A phenylalanine sits in a loop of the target, flanked by an isoleucine and a glutamate, and offers an antibody a broad hydrophobic ring to gather around. The target is a DUF2922 domain-containing protein from Planococcaceae, and the binder is an antibody Fv.

Target sequence: MAKTLELIFETAAGKDVTLSVEEPREDISPQELNAGMQTIITQNIFEVEGSAFAKAKAARLVERNVTDYPL

Starting Fv sequence: VH: EVQLVQSGAEVKKPGESLKISCKGSGYSSSSYLIGWVRQMPGKGLEWMGIILLEENGKRYSPSFQGQVTISADKSISTAYLQWSSLKASDTAMYYCARLVILLDFGLAFAYWGQGTLVTVSS VL: QSVLTQPPSVSGAPGQRVTISCTGSSSNIGAGFPVHWYQQLPGTAPKLLIYGNNKRASGVPDRFSGSKSGTSASLAITGLQSEDEADYYCQSSDVSLKAPVFGGGTKLTVL

Residues are numbered sequentially along each chain, not by an antibody convention. Every structure and every change in binding described here is computed rather than measured.

That phenylalanine is target Phe46, and at the start heavy-chain Leu33, Leu52 and Leu107 lie against it. Heavy-chain Phe105, in CDR-H3, reaches a hydrophobic patch between the target's strands and helix, while the light chain meets target Thr39, Gln43, Asn44 and Ile45. Each candidate is compared with the parent sequence, meaning the best design so far.

## Candidate 1

Do heavy-chain Arg59Ile and Tyr111Lys together strengthen, weaken or preserve binding to the target?

Prediction: They weaken it, by this estimate.

In the parent sequence, Arg59 of CDR-H2 rests against target Ile45, and Tyr111 of CDR-H3 grazes target Glu22. Isoleucine beside isoleucine and lysine near glutamate both sound reasonable, yet the candidate cannot be placed reliably on the target. Neither replacement can be blamed alone, and both are dropped.

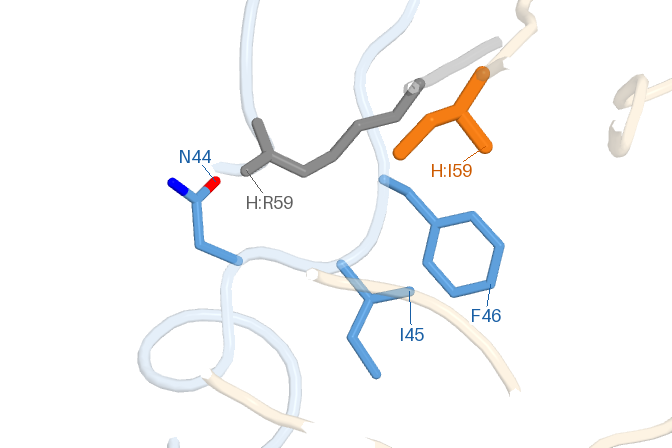
Heavy-chain Arg59Ile beside target Asn44, Ile45 and Phe46, with the old side chain in gray, the new one in orange and target residues in blue. Here and below, any dashes link polar atoms that lie close in one sampled model; only those that persist from model to model count as bonds in the text.

## Candidate 2

Does heavy-chain Leu103Pro make the binder–target association less stable?

Prediction: No, the modelled association becomes far more stable.

The leucine in CDR-H3 lies against target Pro24 and Arg25, whereas the proline only brushes target Val21, Glu22 and Glu23. Nearby, heavy-chain Ile101 gains contact with target Ile40. Because proline restricts the backbone, the benefit may come from the shape of the loop more than from direct contact. Leu103Pro joins the parent sequence.

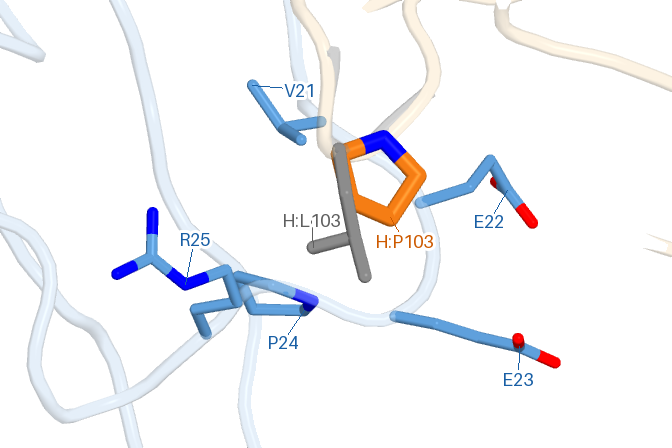
Heavy-chain Leu103Pro beside the target stretch from Val21 to Arg25.

## Candidate 3

Would you keep a candidate with heavy-chain Phe105Glu and Tyr111Asp, or drop it?

Prediction: Drop it; predicted binding suffers badly.

In the parent sequence, Phe105 nestles among target Leu7, Val21, Ile28, Leu33, Gly36 and Ile40, and Tyr111 hydrogen-bonds to target Glu22. The candidate has no dependable bound structure. Burying a charge in that oily patch is probably costly, and aspartate could repel Glu22, but the two effects are not separated.

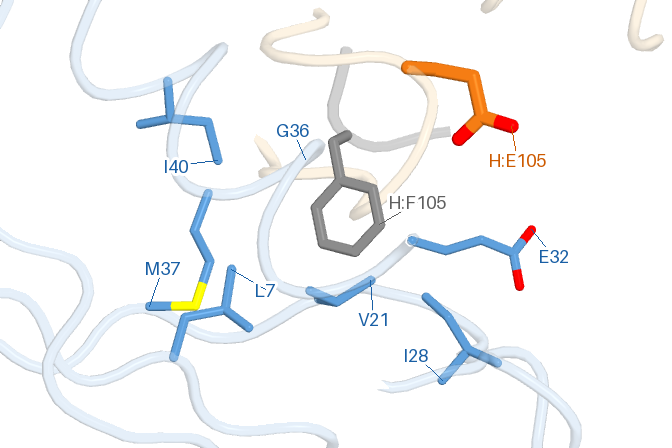
Heavy-chain Phe105Glu, laid onto the parent sequence's pose, among target residues including Leu7, Val21, Ile28 and Ile40.

## Candidate 4

With heavy-chain Glu55Phe and Arg98Asn, does the Fv bind more tightly than the parent sequence does?

Prediction: No, it is expected to bind about as tightly.

Phenylalanine in CDR-H2 touches target Val17 and Val48, just as glutamate does. Asparagine gives up the arginine's salt bridge to target Glu22, and heavy-chain Ser30 loses a hydrogen bond to target Ser20. Both replacements may be neutral, or a gain may cancel a loss. Neither is kept.

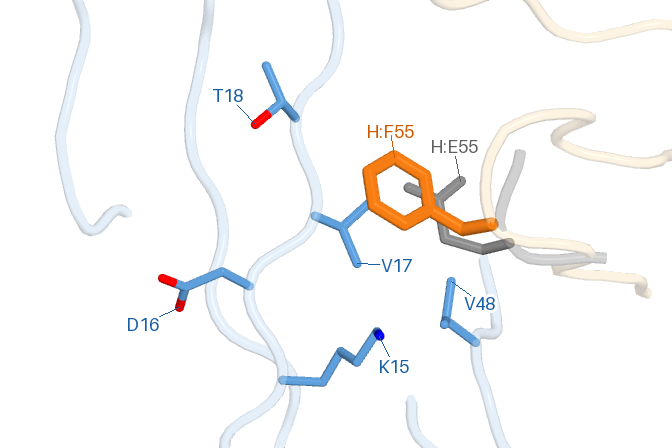
Heavy-chain Glu55Phe near target Lys15, Val17, Thr18 and Val48.

## Candidate 5

Would heavy-chain Glu55Tyr with light-chain Pro100Tyr make binding weaker or stronger?

Prediction: Stronger, most likely.

Heavy-chain Tyr55 keeps the contacts with target Val17 and Val48, adds target Lys15, and hydrogen-bonds to the backbone of target Thr18. Tyrosine plausibly suits this strand because it offers both a ring for the valines and a polar tip. Light-chain Tyr100 meets target Ile45, as the proline does.

Among other shifts, heavy-chain Arg59 gains a hydrogen bond to target Asn44, while light-chain Ser93 loses one to target Gln43. The credit belongs to the pair, and both replacements are carried forward.

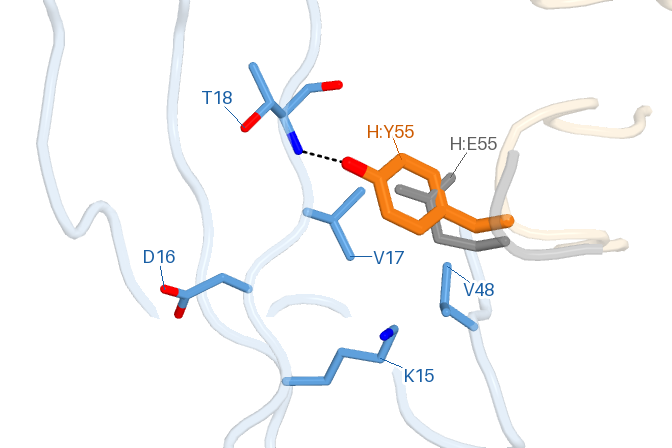
Heavy-chain Glu55Tyr near target Lys15, Val17, Thr18 and Val48.

## Candidate 6

Might heavy-chain Gly106Thr be expected to make binding poorer?

Prediction: No; this candidate should bind better.

Neither residue makes lasting contact with the target, so the effect seems indirect, perhaps because threonine leaves CDR-H3 less flexible. Heavy-chain Pro103 gains a backbone hydrogen bond to target Arg25, and heavy-chain Trp47 and Leu52 settle against target Ile45 and Phe46, respectively. The losses include the salt bridge from heavy-chain Arg98 to target Glu22. Gly106Thr enters the parent sequence.

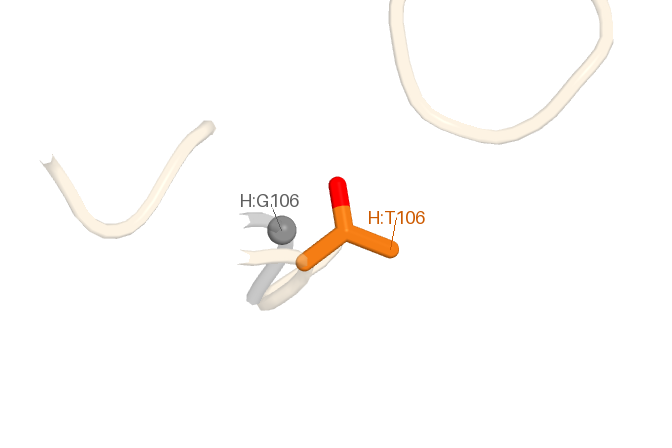
Heavy-chain Gly106Thr, with no target residue close enough to be drawn.

## Candidate 7

What is your best estimate: does heavy-chain Phe105Leu strengthen, weaken or preserve binding?

Prediction: It preserves binding, by this estimate.

The ring now lies against target Leu5, Ile28, Glu32 and Leu33, while the smaller leucine reaches target Leu33 and Gly36. The hydrogen bond to target Arg25 disappears, but heavy-chain Ile101 picks up target Leu7. The patch appears to accept a hydrophobic side chain without a ring. The parent sequence stays as it is.

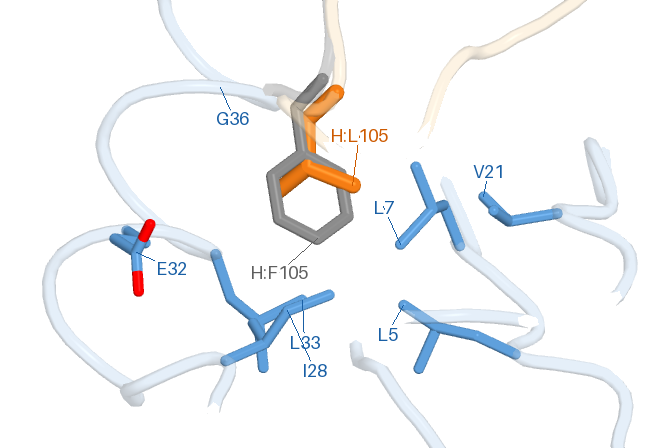
Heavy-chain Phe105Leu among target residues including Leu5, Ile28, Leu33 and Gly36.

## Candidate 8

Does light-chain Lys98Arg destabilize the association with the target?

Prediction: No, computed stability is about the same.

Lysine in CDR-L3 simply leans on target Asn44. Arginine hydrogen-bonds to that residue's side chain and backbone and forms a salt bridge with target Glu47. However, heavy-chain Arg59 trades its own bonds to Asn44 for neighbouring contacts, and heavy-chain Lys58 loses its backbone bond to Glu47. The chains seem to exchange partners without net gain, so lysine stays.

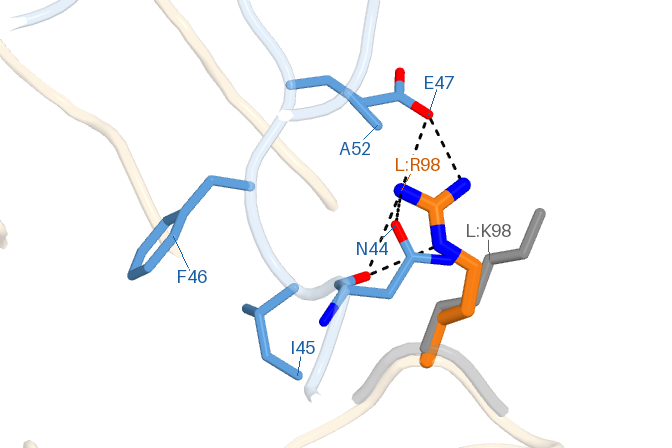
Light-chain Lys98Arg beside target Asn44, Ile45, Phe46 and Glu47.

## Candidate 9

Is heavy-chain Ser30Thr a replacement to keep or to drop?

Prediction: Either way; predicted binding hardly shifts.

Both serine and threonine only skim target Ser20, so the extra methyl group in CDR-H1 apparently finds little to do. The parent sequence retains serine.

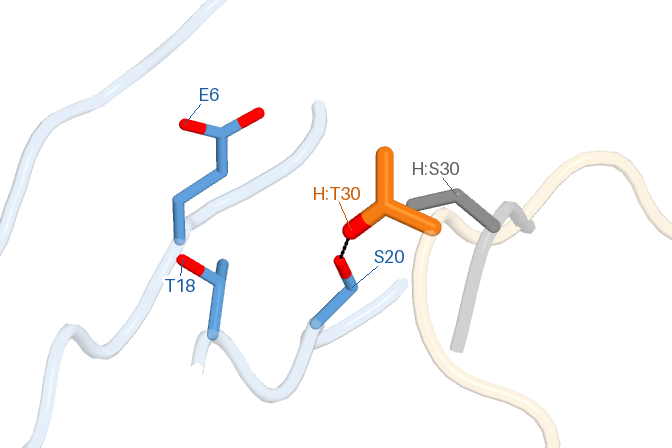
Heavy-chain Ser30Thr near target Glu6, Thr18 and Ser20.

## Candidate 10

Does a candidate with heavy-chain Ser29Phe and Phe105Leu bind more tightly than the parent sequence?

Prediction: No, about as tightly in the model.

Position 29 has no persistent target partner with either side chain. Leu105 touches target Ile28, Leu33 and Gly36, giving up the ring's contacts with target Leu5 and Glu32, and the bond to target Arg25 is again lost. This echoes the leucine replacement alone and suggests that the ring at 29 adds little. Neither is adopted.

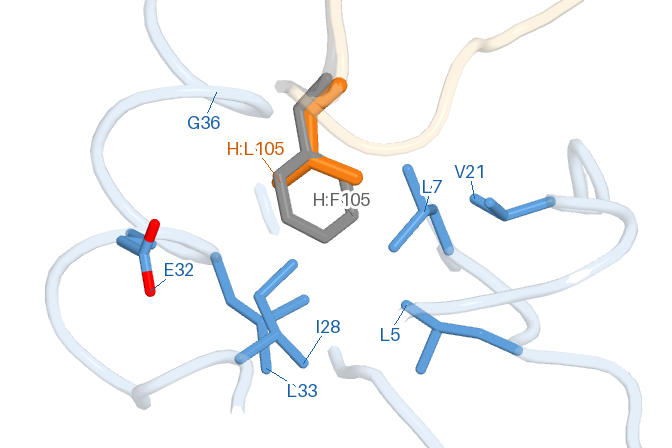
Heavy-chain Phe105Leu with target residues including Ile28, Glu32, Leu33 and Gly36.

## Candidate 11

Would binding be weaker or stronger with heavy-chain Tyr55Ile and light-chain Phe33Asn?

Prediction: Much weaker, most likely.

Isoleucine still reaches target Lys15 and Val48, but loses target Val17 and has no hydroxyl for the backbone of target Thr18. In CDR-L1, phenylalanine covers target Thr42 and Gln43, whereas asparagine scarcely reaches Gln43. Heavy-chain Arg59 also loses its hydrogen bonds to target Asn44 and Phe46, and a few new contacts elsewhere evidently fail to compensate. Either replacement, or both, may be responsible, and both are discarded.

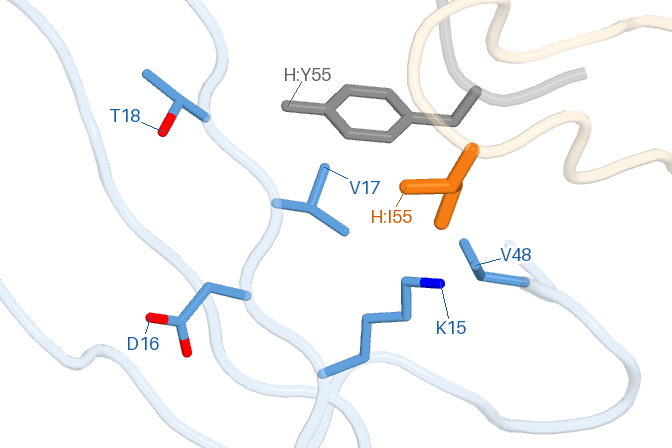
Heavy-chain Tyr55Ile near target Lys15, Val17, Thr18 and Val48.

## Candidate 12

Might the heavy-chain Ser31Gly candidate bind the target more poorly?

Prediction: No; binding is expected to be similar.

Serine lightly touches target Thr18, Leu19 and Ser20, and glycine still brushes the first two. Such a marginal side chain probably has little to lose. The parent sequence is unchanged.

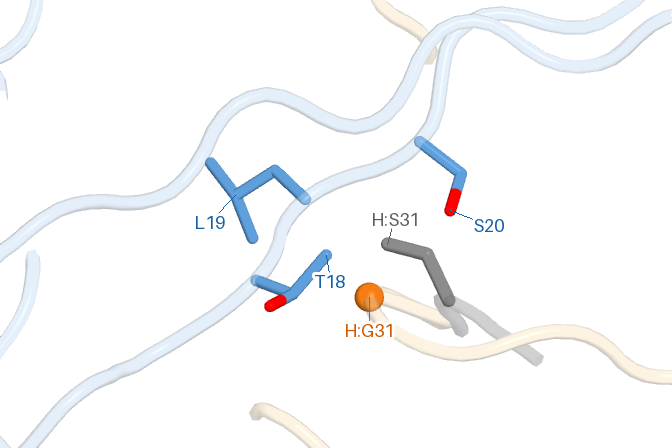
Heavy-chain Ser31Gly beside target Thr18, Leu19 and Ser20.

## Candidate 13

Would you estimate that heavy-chain Phe105Tyr strengthens, weakens or preserves binding?

Prediction: It preserves binding, by this estimate.

Tyrosine holds on to target Leu5, Glu32 and Leu33, though not Ile28. Heavy-chain Ile101 gains target Leu7, while some contacts with target Asn44 and Phe46 fall away. The patch seems to tolerate an uncharged hydroxyl on the ring without rewarding it, and phenylalanine remains.

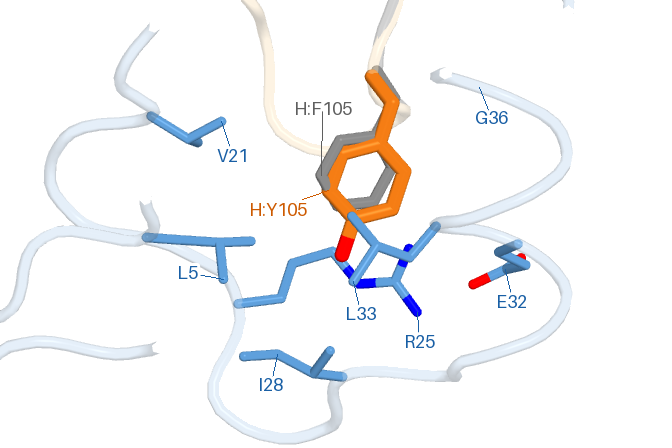
Heavy-chain Phe105Tyr among target residues including Leu5, Ile28, Glu32 and Leu33.

## Candidate 14

Does light-chain Phe33Leu make the complex less stable?

Prediction: No, modelled stability is about the same.

The ring's packing against target Thr42 and Gln43 gives way to glancing contacts with these two and target Thr39. Among several rearrangements, light-chain Val95 comes to rest on Thr42, which may compensate. A ring therefore seems optional here, although the leucine is not carried forward.

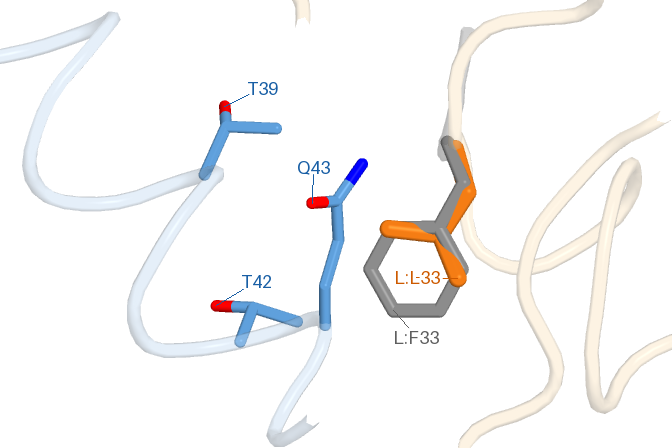
Light-chain Phe33Leu beside target Thr39, Thr42 and Gln43.

## Candidate 15

Would you keep light-chain Tyr100Phe or drop it?

Prediction: Either would do; computed binding stays about level.

Both rings lie against target Ile45, which suggests that the hydroxyl is dispensable. Elsewhere, heavy-chain contacts are gained at target Leu7, Leu19 and Gly36 and lost at target Ile45 and Phe46. The parent sequence keeps tyrosine.

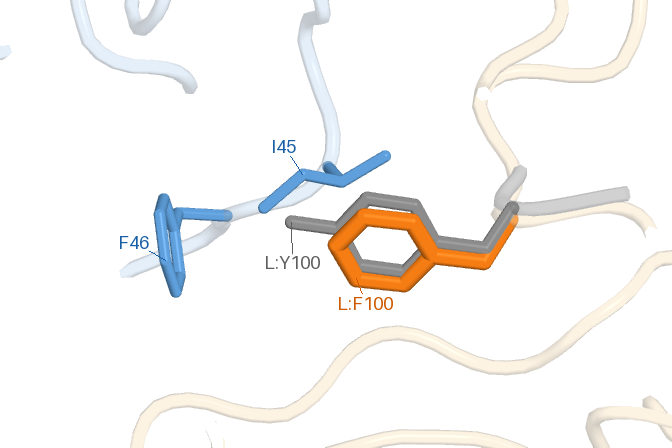
Light-chain Tyr100Phe beside target Ile45 and Phe46.

## Candidate 16

Would heavy-chain Lys58Tyr give weaker binding than the parent sequence, or stronger?

Prediction: Probably neither; the two are roughly equal.

Lysine and tyrosine make the same backbone-to-backbone hydrogen bond with target Glu47, which may be why the side chain matters little. A new bond from heavy-chain Ser31 to the backbone of target Ser20 brings no evident benefit, and lysine stays.

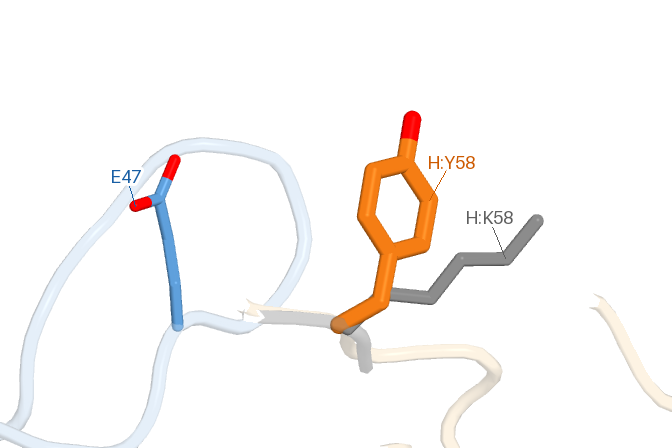
Heavy-chain Lys58Tyr beside target Glu47.

## The resulting design

The best design overall is candidate 6, which carries heavy-chain Glu55Tyr, Leu103Pro and Gly106Thr with light-chain Pro100Tyr. It is predicted to bind far better than the starting Fv, and its interface is modelled with confidence.

Final Fv sequence: VH: EVQLVQSGAEVKKPGESLKISCKGSGYSSSSYLIGWVRQMPGKGLEWMGIILLEYNGKRYSPSFQGQVTISADKSISTAYLQWSSLKASDTAMYYCARLVILPDFTLAFAYWGQGTLVTVSS VL: QSVLTQPPSVSGAPGQRVTISCTGSSSNIGAGFPVHWYQQLPGTAPKLLIYGNNKRASGVPDRFSGSKSGTSASLAITGLQSEDEADYYCQSSDVSLKAYVFGGGTKLTVL

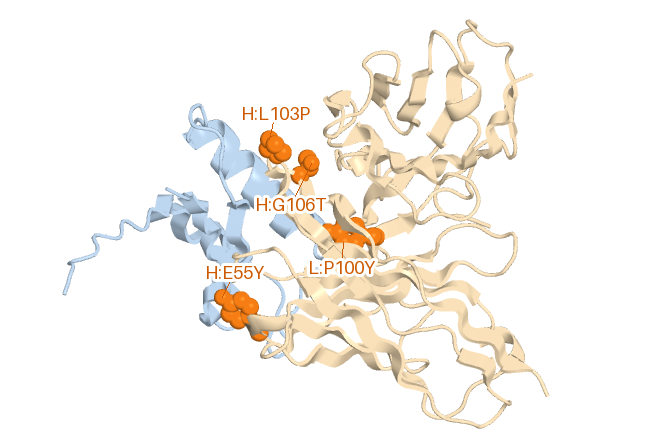
The whole final complex, with the target in pale blue, the binder in pale orange and the side chains that differ from the start as orange spheres.

## What the target wants

The predictions favor hydrophobic cover for the target's loop, with heavy-chain Leu33, Leu52, Leu99 and Leu107 around target Phe46, and tyrosine or phenylalanine at light-chain 100 against target Ile45. Heavy-chain Arg59 and the backbone of heavy-chain 58 supply that loop's polar partners.

They also favor tyrosine at heavy-chain 55, spanning target Val17 and Val48 and bonding to the strand backbone, although this position only ever changes alongside another. Phenylalanine, leucine or tyrosine serves at heavy-chain 105, and phenylalanine or leucine at light-chain 33. The clearest individual gains come from heavy-chain Pro103 and Thr106, probably through shaping CDR-H3, while the small replacements at heavy-chain 30 and 31 offer little.

The changes to avoid are known only as pairs: acidic residues at heavy-chain 105 and 111, heavy-chain Arg59Ile with Tyr111Lys, and heavy-chain Tyr55Ile with light-chain Phe33Asn.